Substitutions in a minibinder against a bacterial single-stranded DNA-binding protein

The target was a single-stranded DNA-binding protein from Bacteroidota, possibly one domain of it: MVNKITLVGRLGADPEVRTLESGAMVAKFGLATSENYRDRNGEWQEQTEWHDVVVWRSLAERAQEYLKKGSLVYLEGKLTHRKWQDKDGNPRKTTEVVGSYFRMLSSRQSNGGGGGNYFPNEEPAPTMSAPAPKAEASSSGDDTPTPPAGGDDDDLPF

The starting binder was a helical miniprotein of 90 residues: SHLERYYKNRALNAIAAAYAFMFEQEDPLAPQVGMLGSNAIFSKSMDEFREEMRKLIKLVREGLKSGDVKDEKETRRILREFEENLKKLE

Structure prediction before any mutation:
């Protein structure tokens, strides 16, 4: 059986960190992931999902040291779910992520000037073959736009 | 109080150690112990802390009963430690 989640997203705020007297550390942060989609009127919309993440020990130390509001990260972890009732008696479910690995995303670090270039893409060749913008689908079904490749700058300043 | 803070800190350290052990063992309980443990660590009152501890104890007890643990002997020791720590806070 498998319980694994992979996220690429940005922190909504600096991590909240606690260090225990033993030296063990734990950190919590929210991670936002966004996707574009086309609504029933054919217009592009953006949907953002928020994920509550907890990391422990060395990951918590790294989170405290390197992560801040707006940081873009790749994260792996496992999902946990808990059910509860709110004050009105309505059933609620909270999904949380226990992280097991993360790294900050970068393309080429030396681009420090304005930070555009190391964001576009760490493996240029592969992305050329994948970019939905040219999706051969372009020709075929056609009314279904994918997010445009030209949006690189907005999504890739990383 | 001094004693309450002291025993809370012992309980918190026990939670962190249990999660570390279960994580390294790839124990099926590890994700839930990590999440509930973090809720206890970030709790804002002793009542909330005790409630999170009770949830942790229930989780571990149910894992032992179902056999969904990697190391039954050590997991029983962890459970006893959690129970003893909570008892000092009630």

All structures and binding changes described here were predicted by a computational model, and none was observed in an experiment.

The site lay across the target's strands and adjoining loops, where nonpolar side chains sat among charged ones. Binder helix 1 reached target Leu20, Glu21, Ser22, Trp56 and Arg57, while helix 2 crossed the strands over target Val26, Val54, Trp56 and Val98. Each trial made one substitution in the parent, meaning the best design up to that point.

Trial 1 made p.Asn13Val in helix 1, where the asparagine hydrogen-bonded to the side chain and backbone of target Ser22. With valine present, the binder's predicted hold on the target stayed about the same, and the parent was kept. Val13 rested against Ser22 without the hydrogen bonds. Elsewhere, binder Phe23 left target Ser100, and binder Lys55 came near target Arg82. The lost bonds may have been worth little, as is common when water can replace them.

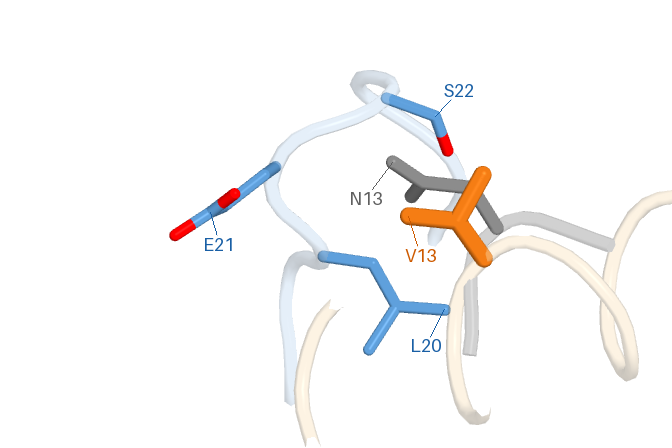
The p.Asn13Val site, with the old side chain in gray, the new one in orange, and target Leu20, Glu21 and Ser22 in blue. The close-ups each come from a single predicted structure, whose polar contacts are dashed; the text counts only contacts that most of the models share.

Trial 2 made p.Ala16Trp in helix 1, replacing an alanine that only grazed target Leu20, Ala24 and Trp56. In the model, this likely disfavored complex formation, and it was dropped. Trp16 lay against those residues and target Arg57, and hydrogen-bonded to the backbone of target Met25. However, binder Asn13 lost much of its contact with target Ser22, and binder Ile41 came off target Leu20. The bulky ring probably made its contacts at its neighbors' expense.

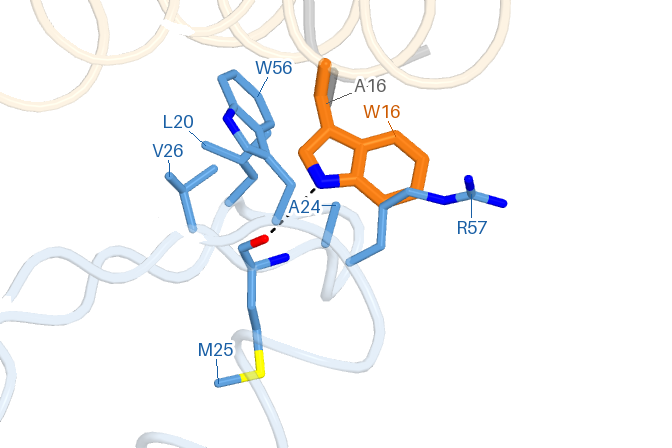
The p.Ala16Trp site with target Leu20, Ala24, Met25, Trp56 and Arg57.

Trial 3 made p.Asn13Asp, again replacing the asparagine bonded to target Ser22. Modelled in complex with the target, the variant was seemingly a stronger binder, and it became the parent. Asp13 kept the hydrogen bonds, although its negative charge sat near target Glu21. Binder Lys55 approached the similarly charged target Arg82, and binder Asn39 lost its hydrogen bond to target Lys28. A carboxylate may accept stronger hydrogen bonds than an amide, but the contacts alone did not explain the gain.

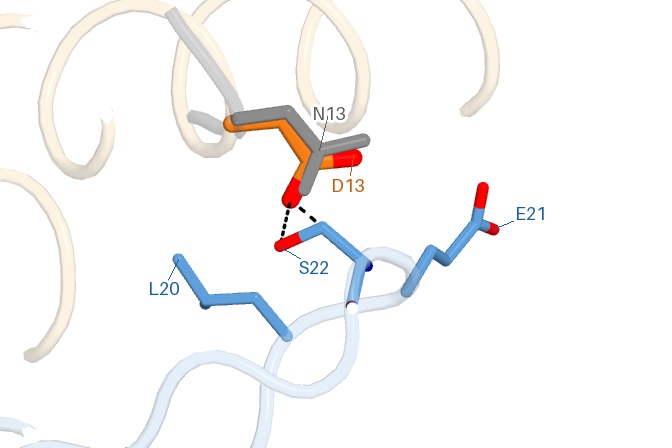
The p.Asn13Asp site with target Leu20, Glu21 and Ser22.

Trial 4 made p.Phe42Ile in helix 2, where the ring spanned target Glu16, Val17, Arg18, Val26, Ala27 and Lys28. Binding was expected to be far weaker than the parent's, and the variant was set aside. The model could not place it reliably on the target, so no new contacts could be read. A shorter, branched side chain presumably could not cover the patch as the flat ring had.

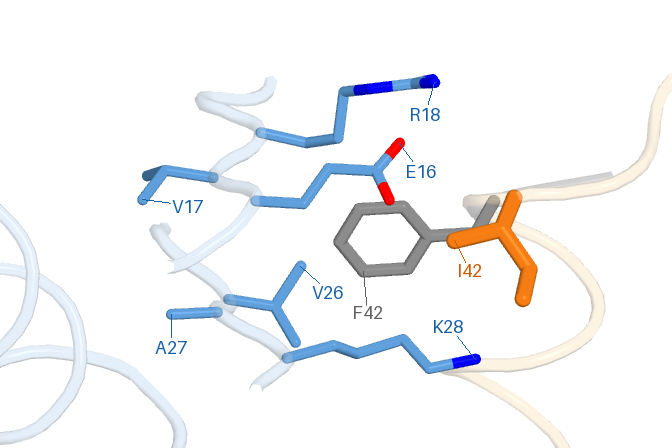
The p.Phe42Ile variant laid onto the parent's pose, with target Glu16, Arg18, Val26 and Lys28.

Trial 5 made p.Lys8Arg in helix 1, where the lysine had no lasting contact with the target. With this substitution, predicted affinity stayed about where it was, so the parent stood. Arg8 lay near target Arg18, another positive residue. Any repulsion was probably small, since both side chains are flexible and the binder's net charge had not changed.

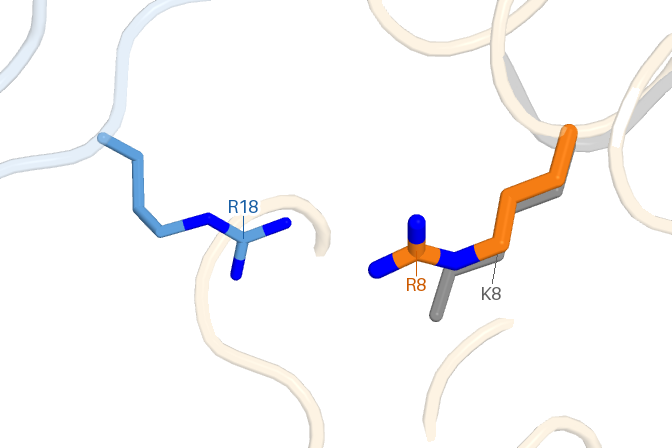
The p.Lys8Arg site with target Arg18.

Trial 6 made p.Phe23His in helix 1, where the parent's ring just brushed target Ser100. With histidine in place, the modelled grip was much the same, and the substitution was not kept. His23 found no consistent partner on the target, which suggested that the original contact had contributed little.

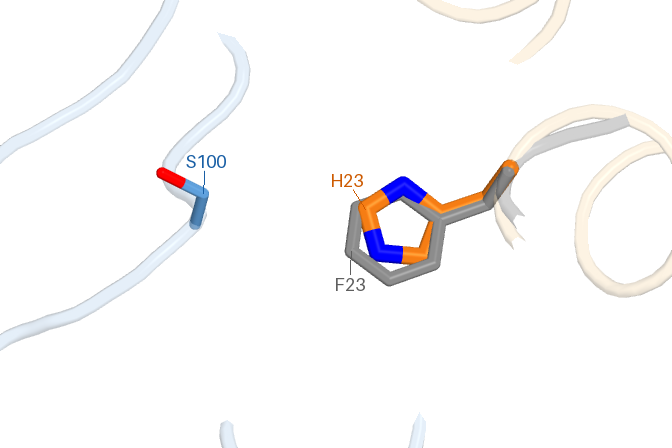
The p.Phe23His site with target Ser100.

Trial 7 made p.Leu36Val in helix 2, where the leucine made only glancing contact with target Arg82. The prediction was that this strongly disfavored complex formation, and leucine stayed. No dependable arrangement of the complex emerged. So light a contact did not explain so large a loss. Valine is shorter and less suited to helices, so it may have disturbed helix 2 or its packing within the binder.

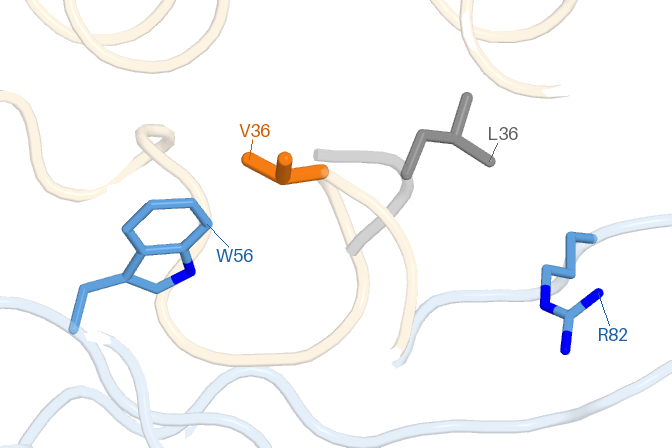
The p.Leu36Val variant laid onto the parent's pose, with target Trp56 and Arg82.

Trial 8 made p.Lys55Glu in helix 3, where the lysine's positive charge lay close to target Arg82. The modelled variant appeared to be a stronger binder and became the parent, carrying Asp13 with it. Glu55 scarcely reached Arg82, while binder Asn39 regained its hydrogen bond to target Lys28. The likely benefit was the exchange of repulsion for attraction, since charges act on each other without close packing.

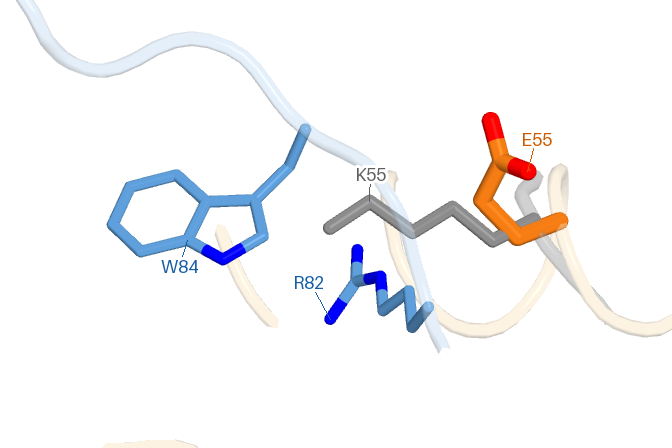
The p.Lys55Glu site with target Arg82 and Trp84.

Trial 9 made p.Gly34Ala in helix 2, where the glycine's backbone hydrogen-bonded to target Trp56. Binding was expected to be on par with the parent's, and glycine was retained. Ala34 preserved the bond and set its methyl group against target Trp56 and Val98. There was apparently room for a methyl here, but little reward for adding one.

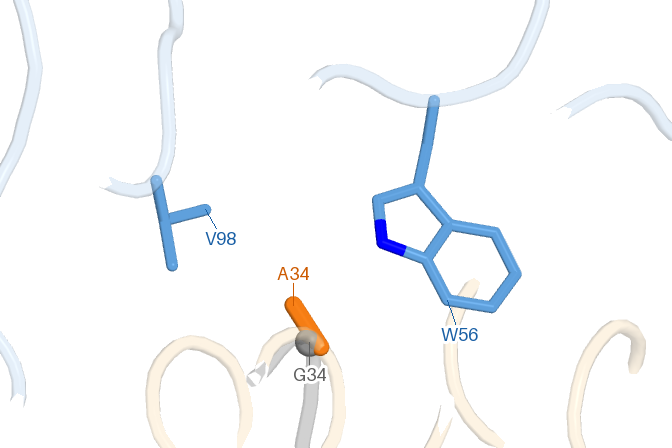
The p.Gly34Ala site with target Trp56 and Val98.

Trial 10 made p.Ala16Gly, removing a methyl group that lightly touched target Leu20, Ala24, Trp56 and Arg57. Computed affinity remained about level, and the parent was unchanged. Gly16 still skimmed Leu20 and Trp56, and binder Asp13 settled against target Glu21, hydrogen-bonding to its backbone. Together with the tryptophan result, this suggested that position 16 mainly needed to stay small.

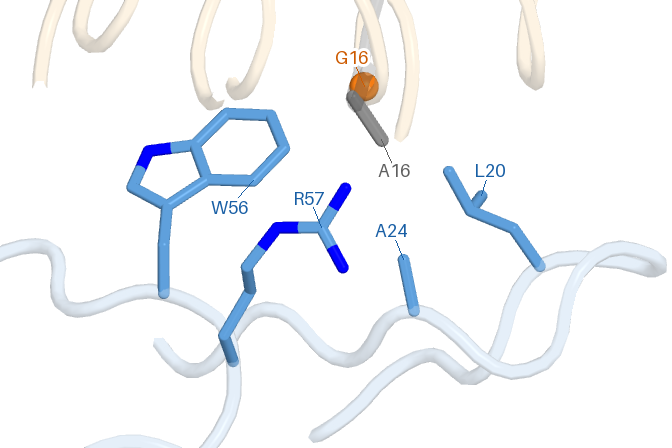
The p.Ala16Gly site with target Leu20, Ala24, Trp56 and Arg57.

Trial 11 made p.Gly37Ala in helix 2, where the glycine was in faint contact with target Trp56. Once alanine was present, the binder's predicted hold loosened, and the variant was dropped. Ala37 pressed on Trp56, and the backbone hydrogen bond from binder Gly34 to that tryptophan disappeared. The methyl probably nudged ring and helix out of bonding position, although the same addition had been tolerated one helical turn away.

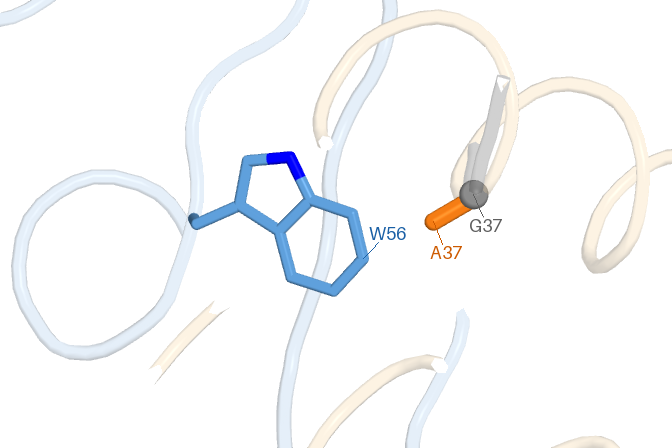
The p.Gly37Ala site with target Trp56.

Trial 12 made p.Asp13Trp, replacing the aspartate that hydrogen-bonded to target Ser22 and lay near Glu21. By the model's account, this likely disfavored complex formation, so aspartate stayed. Trp13 touched Ser22 without hydrogen bonds, and the binder shifted. Its Asn9 no longer rested on target Glu21, its Arg5 formed a salt bridge with target Asp152, and its Lys8 and Met46 met target Phe158. Since valine had shed the same bonds at no evident cost relative to asparagine, the loss probably reflected tryptophan's bulk, the removal of aspartate's advantage, or both.

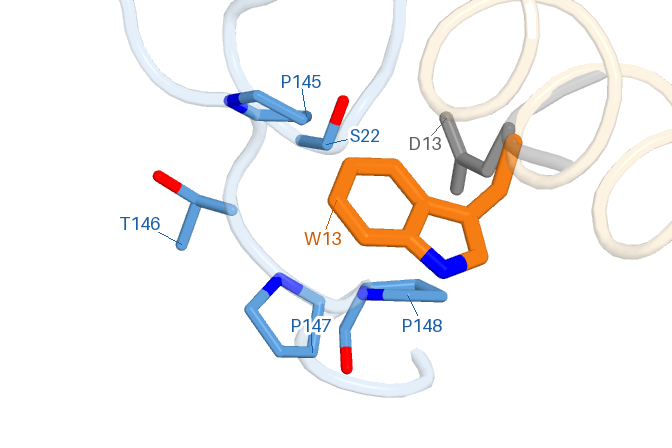
The p.Asp13Trp site, with the parent laid onto the new pose, beside target Ser22 and Pro145 through Pro148.

Trial 13 made p.Glu52Ile in helix 3, where the glutamate formed a salt bridge with target Arg82. In the modelled complex the variant seemed a stronger binder, and it became the parent. Ile52 lay against Arg82, and binder Glu55 took over the salt bridge. Binder Asn39 also moved its hydrogen bond from target Lys28 to Arg82. Arginine has a hydrocarbon stem as well as a charged tip, and this mix of nonpolar and polar partners plausibly suited it better.

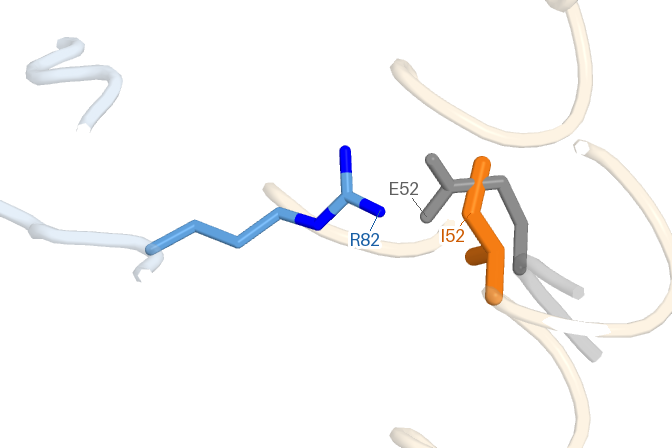
The p.Glu52Ile site with target Arg82.

Trial 14 made p.Phe23Asn, replacing a ring that in this parent rested on target Ser100. Expected binding was comparable to the parent's, and phenylalanine was retained. Asn23, like histidine before it, had no persistent contact with the target, again suggesting that little depended on this position.

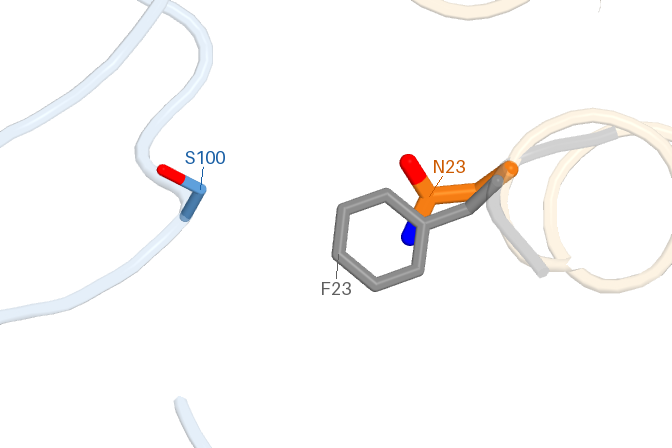
The p.Phe23Asn site with target Ser100.

Trial 15 made p.Leu36Ala, shortening a leucine that by now lay against target Arg82. With alanine, predicted affinity fell sharply, and the parent was kept. Ala36 no longer reached the target consistently. Binder Asn39 and Glu55 lost their bonds to Arg82, and binder Gln32 lost its hydrogen bond to the backbone of target His81. Alanine favors helices, so helix preference could not explain both this and the valine result. More likely, leucine's length and shape supported the packing around Arg82.

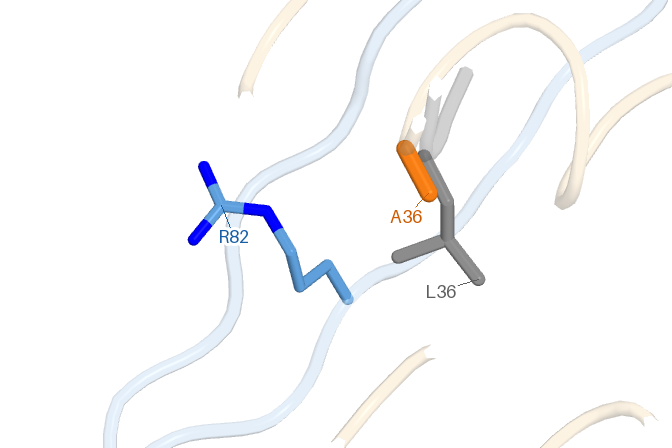
The p.Leu36Ala site with target Arg82.

The best design overall was p.Asn13Asp + p.Glu52Ile + p.Lys55Glu, predicted to bind far better than the starting binder: SHLERYYKNRALDAIAAAYAFMFEQEDPLAPQVGMLGSNAIFSKSMDEFREIMRELIKLVREGLKSGDVKDEKETRRILREFEENLKKLE

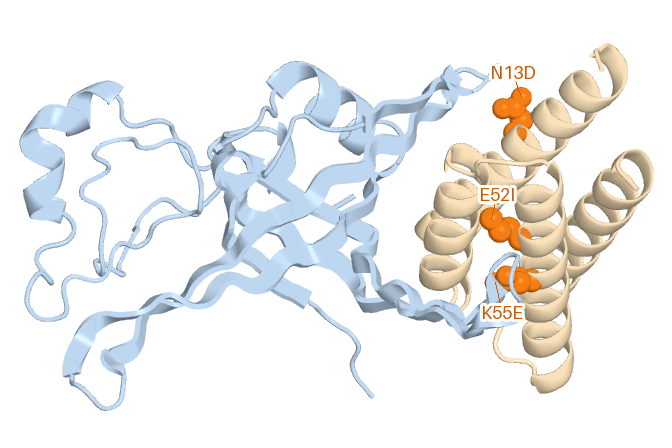
The final complex, with the target in pale blue, the binder in pale orange, and the side chains changed by p.Asn13Asp + p.Glu52Ile + p.Lys55Glu as orange spheres.

The predictions favored a binder with an aromatic ring at position 42, covering the strands around target Val26, and a leucine at 36 beside target Arg82. Around that arginine they preferred nonpolar Ile52 and acidic Glu55, with Asn39 supplying a hydrogen bond. At position 13, facing target Ser22, they preferred aspartate, a compact hydrogen-bond acceptor. Binder Leu12, Tyr19, Met35 and Ile41 also provided packing, though no substitution tested them.

The predictions also favored leaving room near target Trp56, with glycine at binder position 37 and glycine or alanine at 16 and 34. Positions 8 and 23 tolerated what was tried. The choices to avoid, on these predictions, were tryptophan at 13 or 16, even a methyl group at 37, a positive charge at 55 and, above all, a smaller side chain in place of Leu36 or Phe42.